Q: The target is a translation initiation factor from Myxococcia, with this sequence: MPESARPAPGLGKLVLQREKKGRGGKTVTRVRGLPPDELPRWAGDLKRALGCGATVEGDDVVLLGDLVGRAADWLTARGAKQVVRGN

The starting minibinder is: MTREEALALLRRRTREFGGRFSDEYVDEFLDWLDDVRKGGEVSEERVNDIIDMVIQFMYDDLIAALQ

Structure prediction before any mutation:
Amino acid sequence: MPESARPAPGLGKLVLQREKKGRGGKTVTRVRGLPPDELPRWAGDLKRALGCGATVEGDDVVLLGDLVGRAADWLTARGAKQVVRGN
Amino acid sequence: MTREEALALLRRRTREFGGRFSDEYVDEFLDWLDDVRKGGEVSEERVNDIIDMVIQFMYDDLIAALQ
């Protein structure tokens, strides 16, 4: 057992995707690949770091806005080994 | 939190906006809430997240209309 009290270090492969949400077609950024048992924590951290609305939807965190670039940079700084920008 | 409880919370939090928070935003909220509820019961924290985001939709639309 690891001596660390922290959750598993580092993030695996993450996929960031722009999508349209709602009837008005607002742009959101979907973050896929985060550990399912930590989604509320990651949503809160991203919300604070990026100054955006965010929530957990299924296994994903959804961020309000076109934030693929900013989220990718922030997640890479937090140890994501691979961040793929989806189409 | 039930759909009815979430709607009541939305109404309470958006009362201050009056007619600016039109029925279209209520519909947006319910559509998004229903998507999130597909994963099971939704906490008050998740509901408040969605309310915050739909309020931002309203503000973004109002700002765009002034231009």
């Amino acid at each position: 057992m690891p001596e660390s009290a922290r959750p598993a270090p580092g993030l695996g492969k993450l996929v960031l995707q722009r999508e349209k949400k709602g009837r008005g077609g607002k742009t959101v950024t979907r973050v896929r690949g985060l550990p399912p048992d930590e989604l509320p924590r990651w949503a809160g951290d991203l919300k604070r770091a990026l100054g955006c609305g965010a929530t957990v939807e299924g296994d994903d965190v959804v961020l309000l806005g076109d934030l693929v670039g900013r989220a990718a940079d922030w997640l890479t700084a937090r140890g994501a080994k691979q961040v793929v920008r989806g189409n | 939190m039930t759909r009815e409880e979430a709607l009541a919370l939305l109404r309470r939090r958006t009362r201050e906006f009056g007619g600016r928070f039109s029925d279209e935003y209520v519909d947006e909220f319910l559509d998004w809430l229903d998507d999130v509820r597909k994963g099971g019961e939704v906490s008050e924290e998740r509901v408040n997240d969605i309310i915050d985001m739909v309020i931002q939709f309203m503000y973004d639309d109002l700002i765009a209309a002034l231009q």

A: All structures and binding effects discussed here are computed predictions, not measurements.

Q: The first step is V36K, in the binder's second helix, where Val36 rests against target Glu57. How does it fare against the starting design?

A: It is predicted to fare far worse. Lysine might seem a natural partner for glutamate, but no reliable bound arrangement emerges, perhaps because the long side chain doesn't fit.

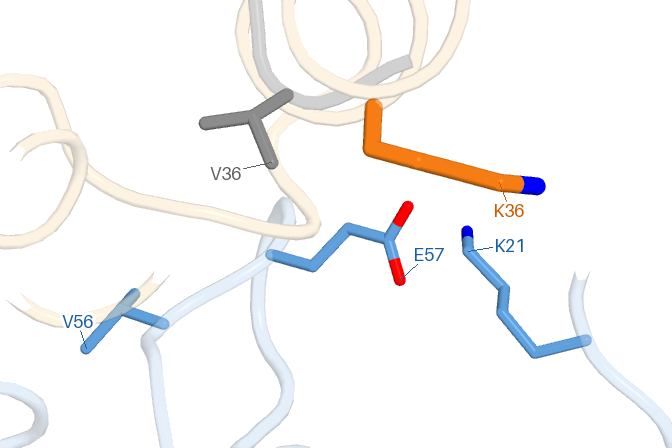
V36K is laid onto the earlier pose near target Lys21, Val56 and Glu57, with the old side chain gray, the new one orange and target residues blue. In every panel, a dashed line is a polar contact in that particular model; only those that persist from model to model count as bonds in the text.

Q: In the third helix, binder Arg46 hydrogen-bonds to target Thr55 and touches Val56. How does R46Q affect the binder?

A: It probably outperforms the starting design, and becomes the current lead. Gln46 hydrogen-bonds to the backbone of target Val56, suggesting that a shorter, neutral amide suits this strand.

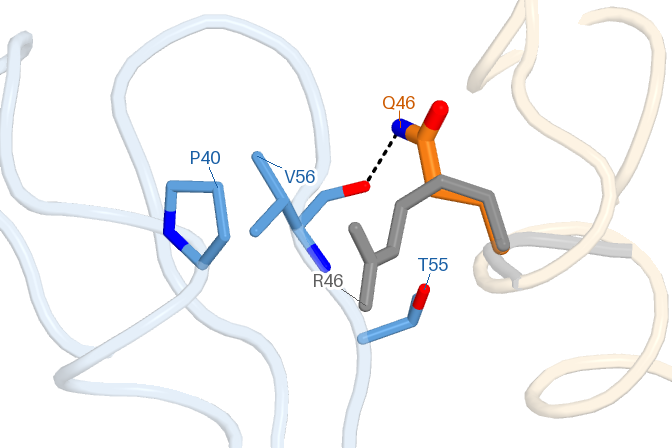
R46Q is shown with target Pro40, Thr55 and Val56.

Q: Binder Glu28 lies against the target loop at Gly22 and Arg23, hydrogen-bonding to the latter's backbone. Does E28H raise binding?

A: No, predicted binding falls sharply. His28 keeps the hydrogen bond, and binder Trp32 gains contact with target Val28, but losing the loop packing and a negative charge near Arg23 likely matters more.

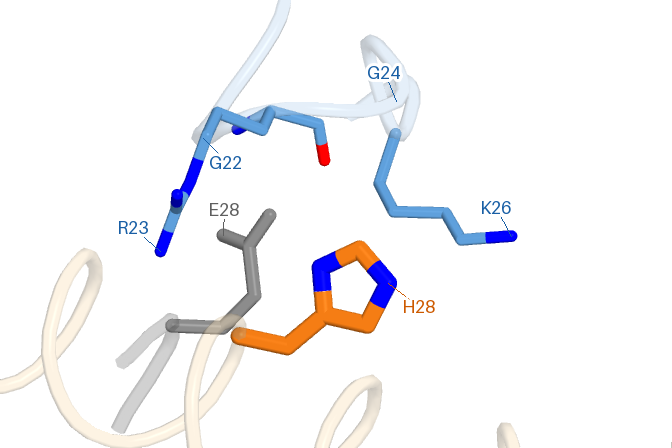
E28H is shown with target Gly22, Arg23 and Gly24.

Q: Binder Asp35 forms a salt bridge with target Lys21, close to the like-charged Glu57. How does D35P change affinity?

A: It probably lowers it greatly. Pro35 touches Glu57, and binder Trp32 reaches target Val28 and Val62, but the salt bridge is gone, and proline may distort the second helix.

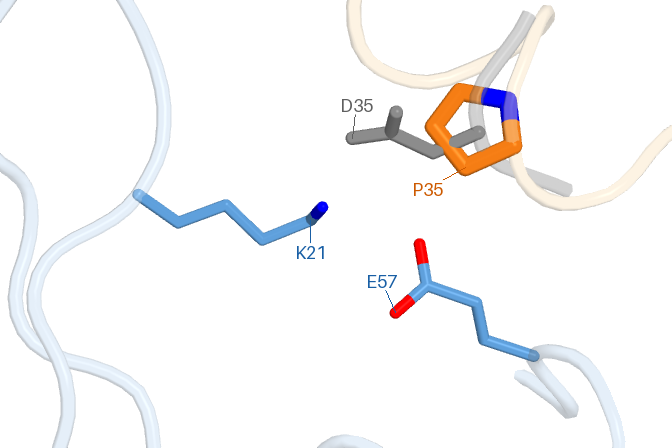
D35P is shown with target Lys21 and Glu57.

Q: Binder Phe57, in the third helix, sits against target Lys26 and Leu64. How does binding shift, if at all, with F57Y?

A: It is predicted to shift downward. Tyr57 keeps Lys26 but loses Leu64, possibly because accommodating the polar hydroxyl draws the ring away from that hydrophobic contact.

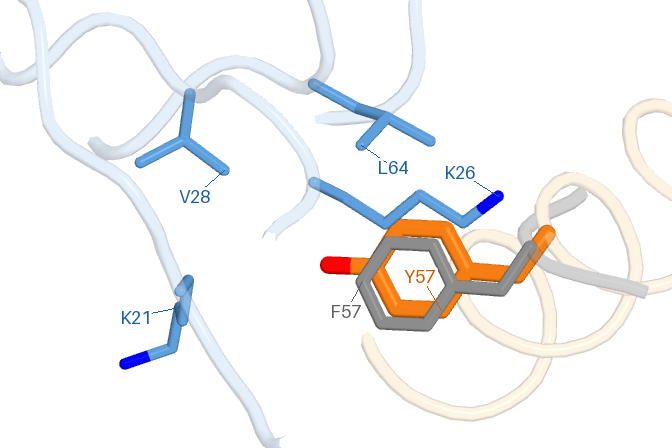
F57Y is shown with target Lys21, Lys26, Val28 and Leu64.

Q: Back at binder Val36, beside target Glu57, how does V36R compare with the current lead?

A: It fares far worse in the predictions, with no dependable placement on the target. As with lysine, a long, positive side chain seems poorly accommodated.

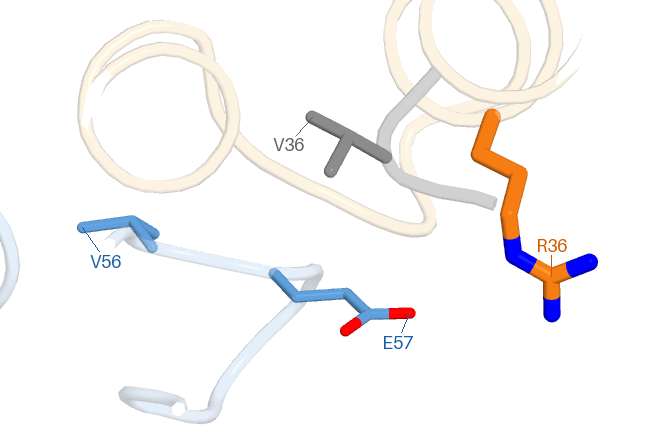
V36R is laid onto the earlier pose near target Val56 and Glu57.

Q: Binder Asp31, in the second helix, pairs with target Arg23. What is the effect of D31Q?

A: It probably matches the current lead, and isn't kept. Gln31 has no lasting target contact, and binder Asp27 also loses its bridge to Arg23. These bridges may contribute little, as is common when water competes for the charges.

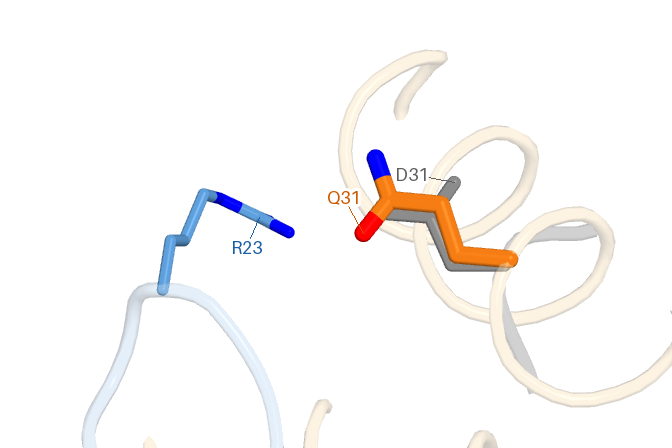
D31Q is shown with target Arg23.

Q: Binder Asp61, in the third helix, makes a salt bridge with target Lys26. Does D61H strengthen binding?

A: No, modelled binding is much weaker. His61 only grazes Lys26, and a mostly neutral ring presumably cannot replace the carboxylate's attraction.

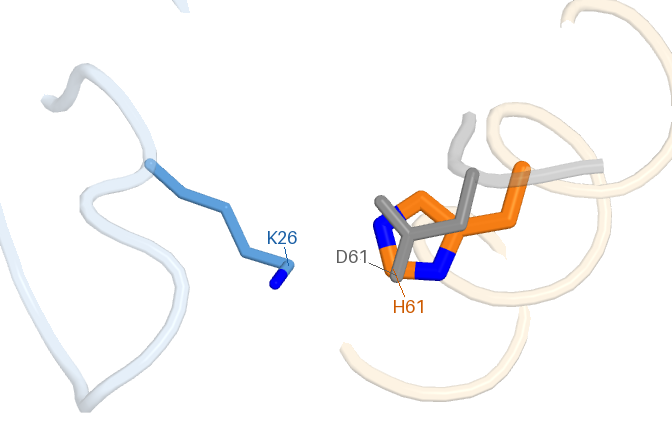
D61H is shown with target Lys26.

Q: Binder Gln46 hydrogen-bonds to the backbone of target Val56. What does Q46A do to affinity?

A: It probably lowers it steeply. Ala46 merely brushes target Thr55, and binder Asp49 loses its hydrogen bond to that residue. The amide may both grip the strand and steady its neighbor.

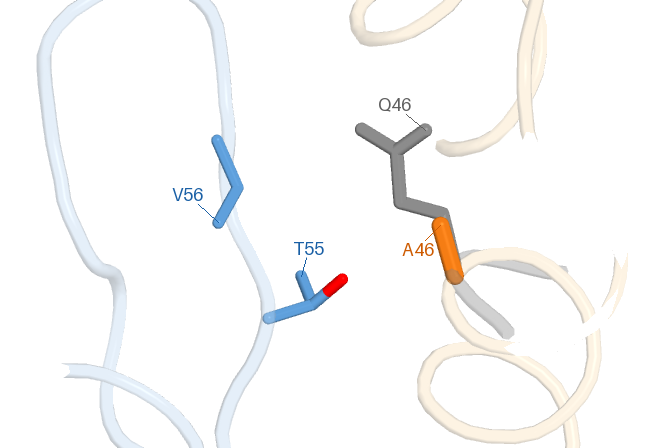
Q46A is shown with target Thr55 and Val56.

Q: D61T replaces the binder aspartate paired with target Lys26. Does binding shift?

A: It is computed to shift far downward. Thr61 makes no persistent target contact, and binder Gln56 and Phe57 both lose target Leu64. The salt bridge may hold this end of the helix in place.

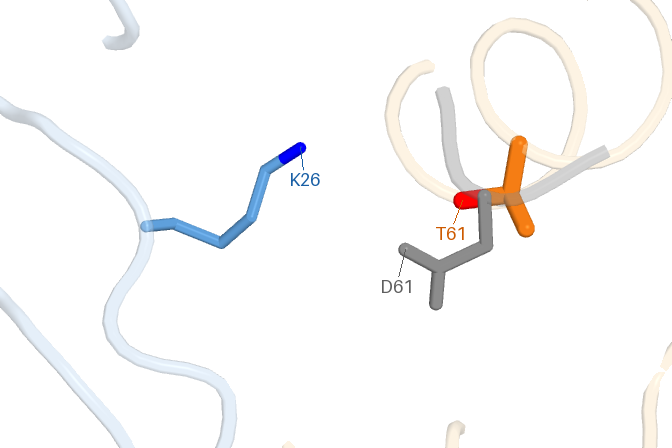
D61T is shown with target Lys26.

Q: D35R reverses the charge of binder Asp35, which bridges to target Lys21 near Glu57. How does it fare?

A: Far worse, by prediction. Arg35 pairs with Glu57 but puts positive charge beside Lys21. Binder Asp31 loses its bridge to target Arg23, while binder Asp49 loses its Ala54 contact and Thr55 hydrogen bond on the target. Switching partners appears to unsettle the wider interface.

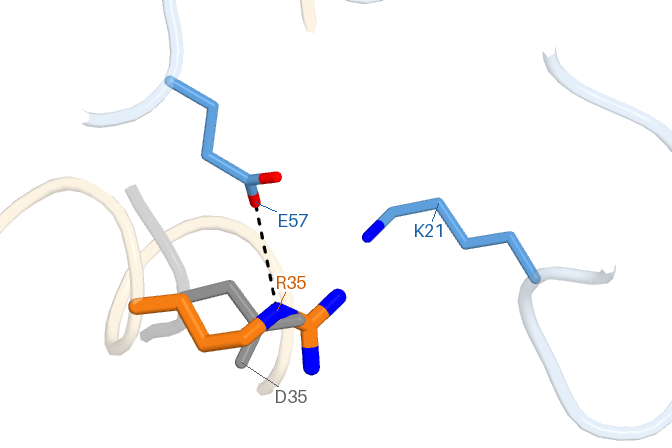
D35R is shown with target Lys21 and Glu57.

Q: F57W enlarges the binder ring that touches target Lys26 and Leu64. How does that affect the design?

A: It probably outperforms the current lead, and is carried forward with R46Q. Trp57 keeps both contacts and adds target Lys21 and Gly22. The broad indole likely covers more of the loop and the lysines' hydrocarbon stems.

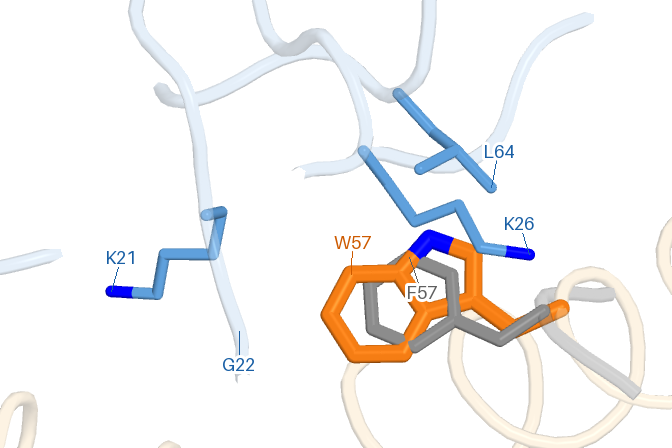
F57W is shown with target Lys21, Gly22, Lys26 and Leu64.

Q: Binder Asp49, in the third helix, bridges to target Lys47, lies against Ala54 and Thr55, and hydrogen-bonds to Thr55. Does D49F raise binding?

A: No, predicted binding drops sharply, and the bound arrangement becomes uncertain. Phenylalanine adds bulk and can supply neither polar interaction, which plausibly explains the loss.

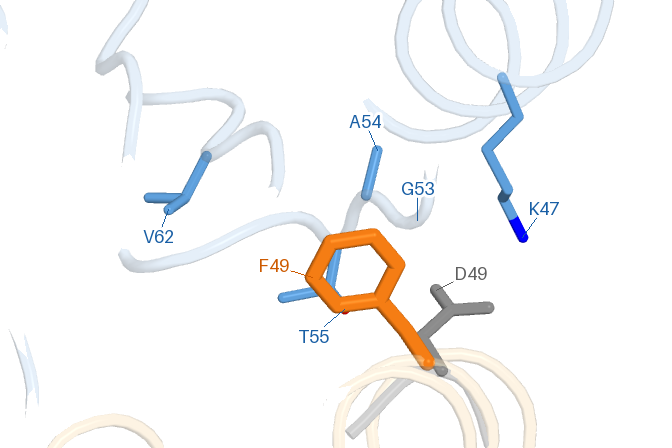
D49F is laid onto the earlier pose near target Lys47, Ala54 and Thr55.

Q: E28D shortens binder Glu28, the second-helix residue touching target Gly22 and Arg23 and bonding to the Arg23 backbone. How does affinity change?

A: It probably rises, and the substitution joins the current lead. Asp28 retains those contacts and adds a salt bridge to Arg23, while binder Asp27 loses its own. The shorter side chain seems to position the charge better.

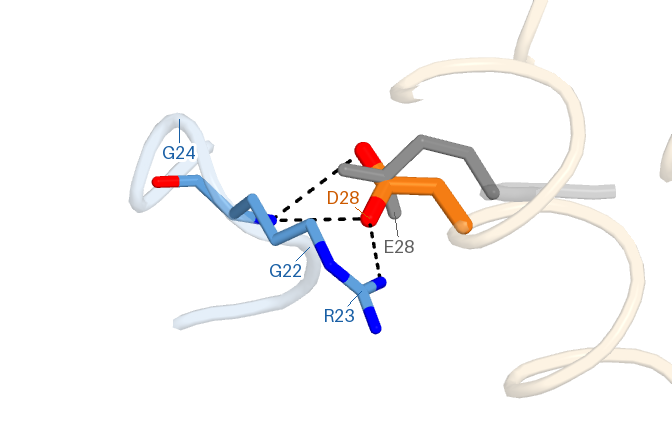
E28D is shown with target Gly22, Arg23 and Gly24.

Q: Binder Met53, in the third helix, nestles against target Gly53, Ala54, Thr55 and Leu64. Which way, if any, does M53Y move binding?

A: Far downward, in the predictions. Tyr53 keeps those neighbors and hydrogen-bonds to the target backbone at Gly53, Ala54, Thr55 and Val62, and binder Asp27 now touches target Arg23. However, binder Trp32 loses a hydrogen bond to target Glu57, and binder Asp49 loses target Ala54. The contacts don't readily explain so large a drop, though a rigid ring may fit less well.

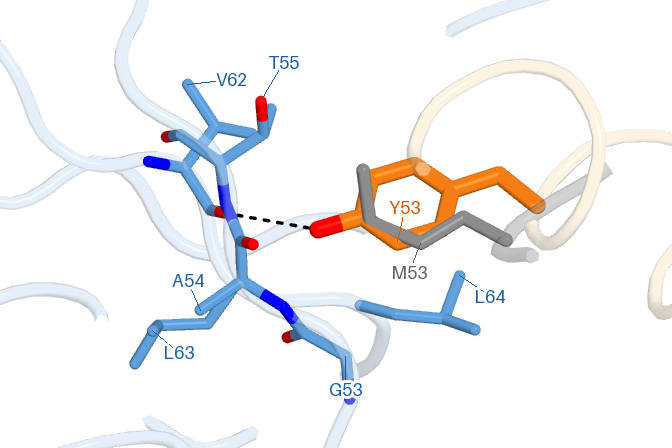
M53Y is shown with target Gly53, Ala54, Thr55, Val62 and Leu64.

Q: How does D35K fare, replacing the binder aspartate that pairs with target Lys21?

A: It is predicted to fare worse. Lys35 touches target Glu57 but approaches the target's positive Lys21 and Arg30, so repulsion is a likely cause. Binder Asp27 and Trp32 gain packing, but Trp32 loses its Glu57 hydrogen bond and binder Asp49 loses target Ala54.

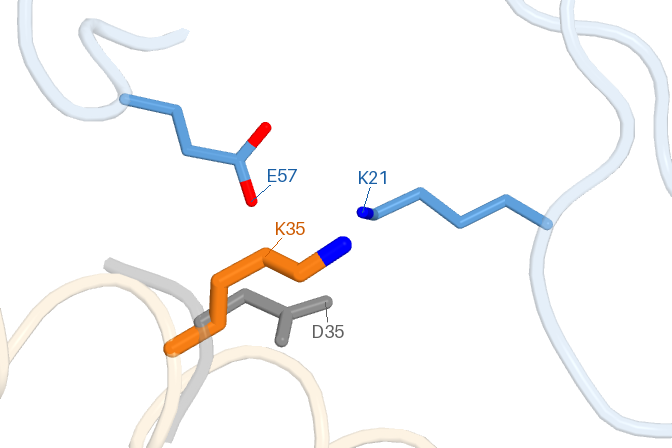
D35K is shown with target Lys21 and Glu57.

Q: With Trp57 and Asp28 now in the binder, what is the effect of Q46A, which removes the amide bonded to target Val56?

A: It probably underperforms the current lead, though less severely than before. Ala46 again only skims target Thr55, so the backbone hydrogen bond still appears valuable.

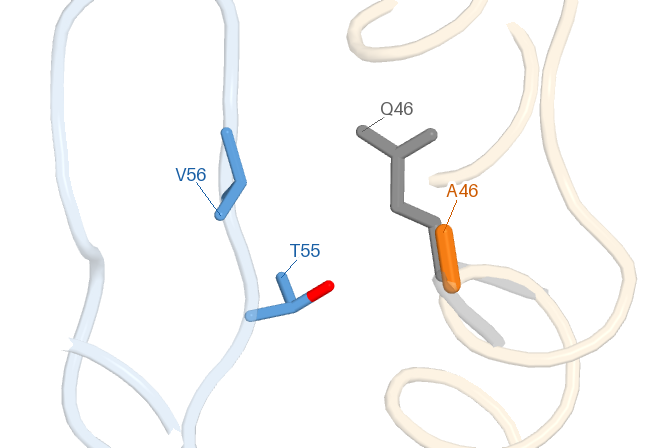
Q46A is shown with target Thr55 and Val56.

Q: V36T puts a hydroxyl where binder Val36 meets target Glu57. Does it raise binding?

A: No, predicted binding is about level, and valine stays. Thr36 keeps the Glu57 contact. Given the lysine and arginine results, a compact shape may matter more here than strict hydrophobicity.

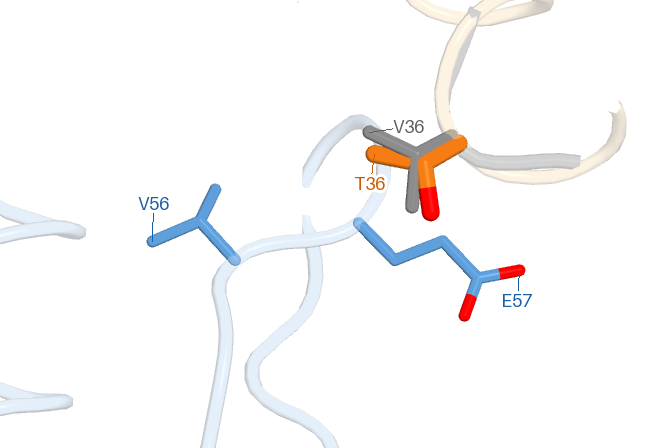
V36T is shown with target Val56 and Glu57.

Q: M53E places a charge where binder Met53 meets target Gly53, Ala54, Thr55 and Leu64. How does it change affinity?

A: It probably lowers it greatly. Binder Glu53 touches target Gly53 and Leu64 and hydrogen-bonds to the Ala54 backbone, but packs less widely. Binder Trp32 and Asp49 lose their hydrogen bonds to the target, and Asp49 also loses Ala54. Partly burying a charge is likely costly.

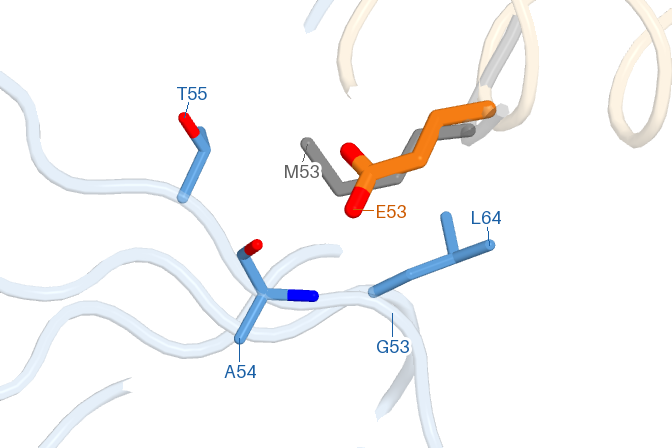
M53E is shown with target Gly53, Ala54, Thr55 and Leu64.

Q: Which design comes out best overall?

A: The one combining R46Q, F57W and E28D, predicted to be far better than the start, with a confidently modelled interface: MTREEALALLRRRTREFGGRFSDEYVDDFLDWLDDVRKGGEVSEEQVNDIIDMVIQWMYDDLIAALQ

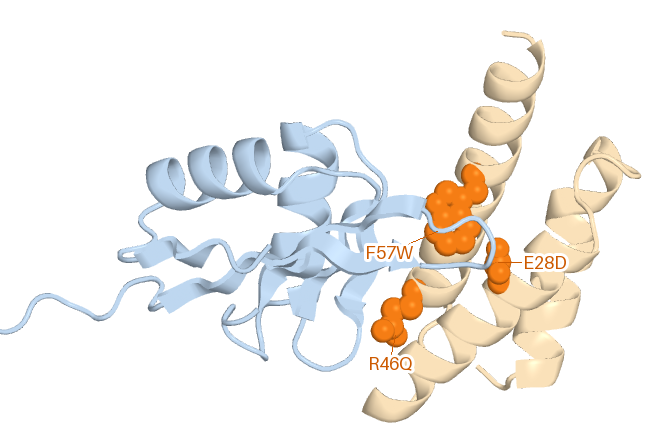
The final complex shows the target in pale blue and the binder in pale orange, with side chains changed from the start as orange spheres.

Q: What does this target want from a binder?

A: The predictions favor acidic residues facing its positive side chains: binder Asp28 at target Arg23, Asp35 at Lys21, Asp49 at Lys47 and Asp61 at Lys26. The charge on binder Asp31 appears dispensable.

Elsewhere on the binder, they favor glutamine at 46 to bond with the target's Val56 backbone, flexible methionine at 53 and broad tryptophan at 57 to pack around target Leu64, and compact valine or threonine at 36.

They disfavor long, positive side chains at 35 or 36, proline at 35, alanine at 46, tyrosine at 53 or 57, glutamate at 53, and removing the acids at 28, 49 or 61. Extra hydrogen bonds alone, as at binder position 53, don't ensure better predicted binding.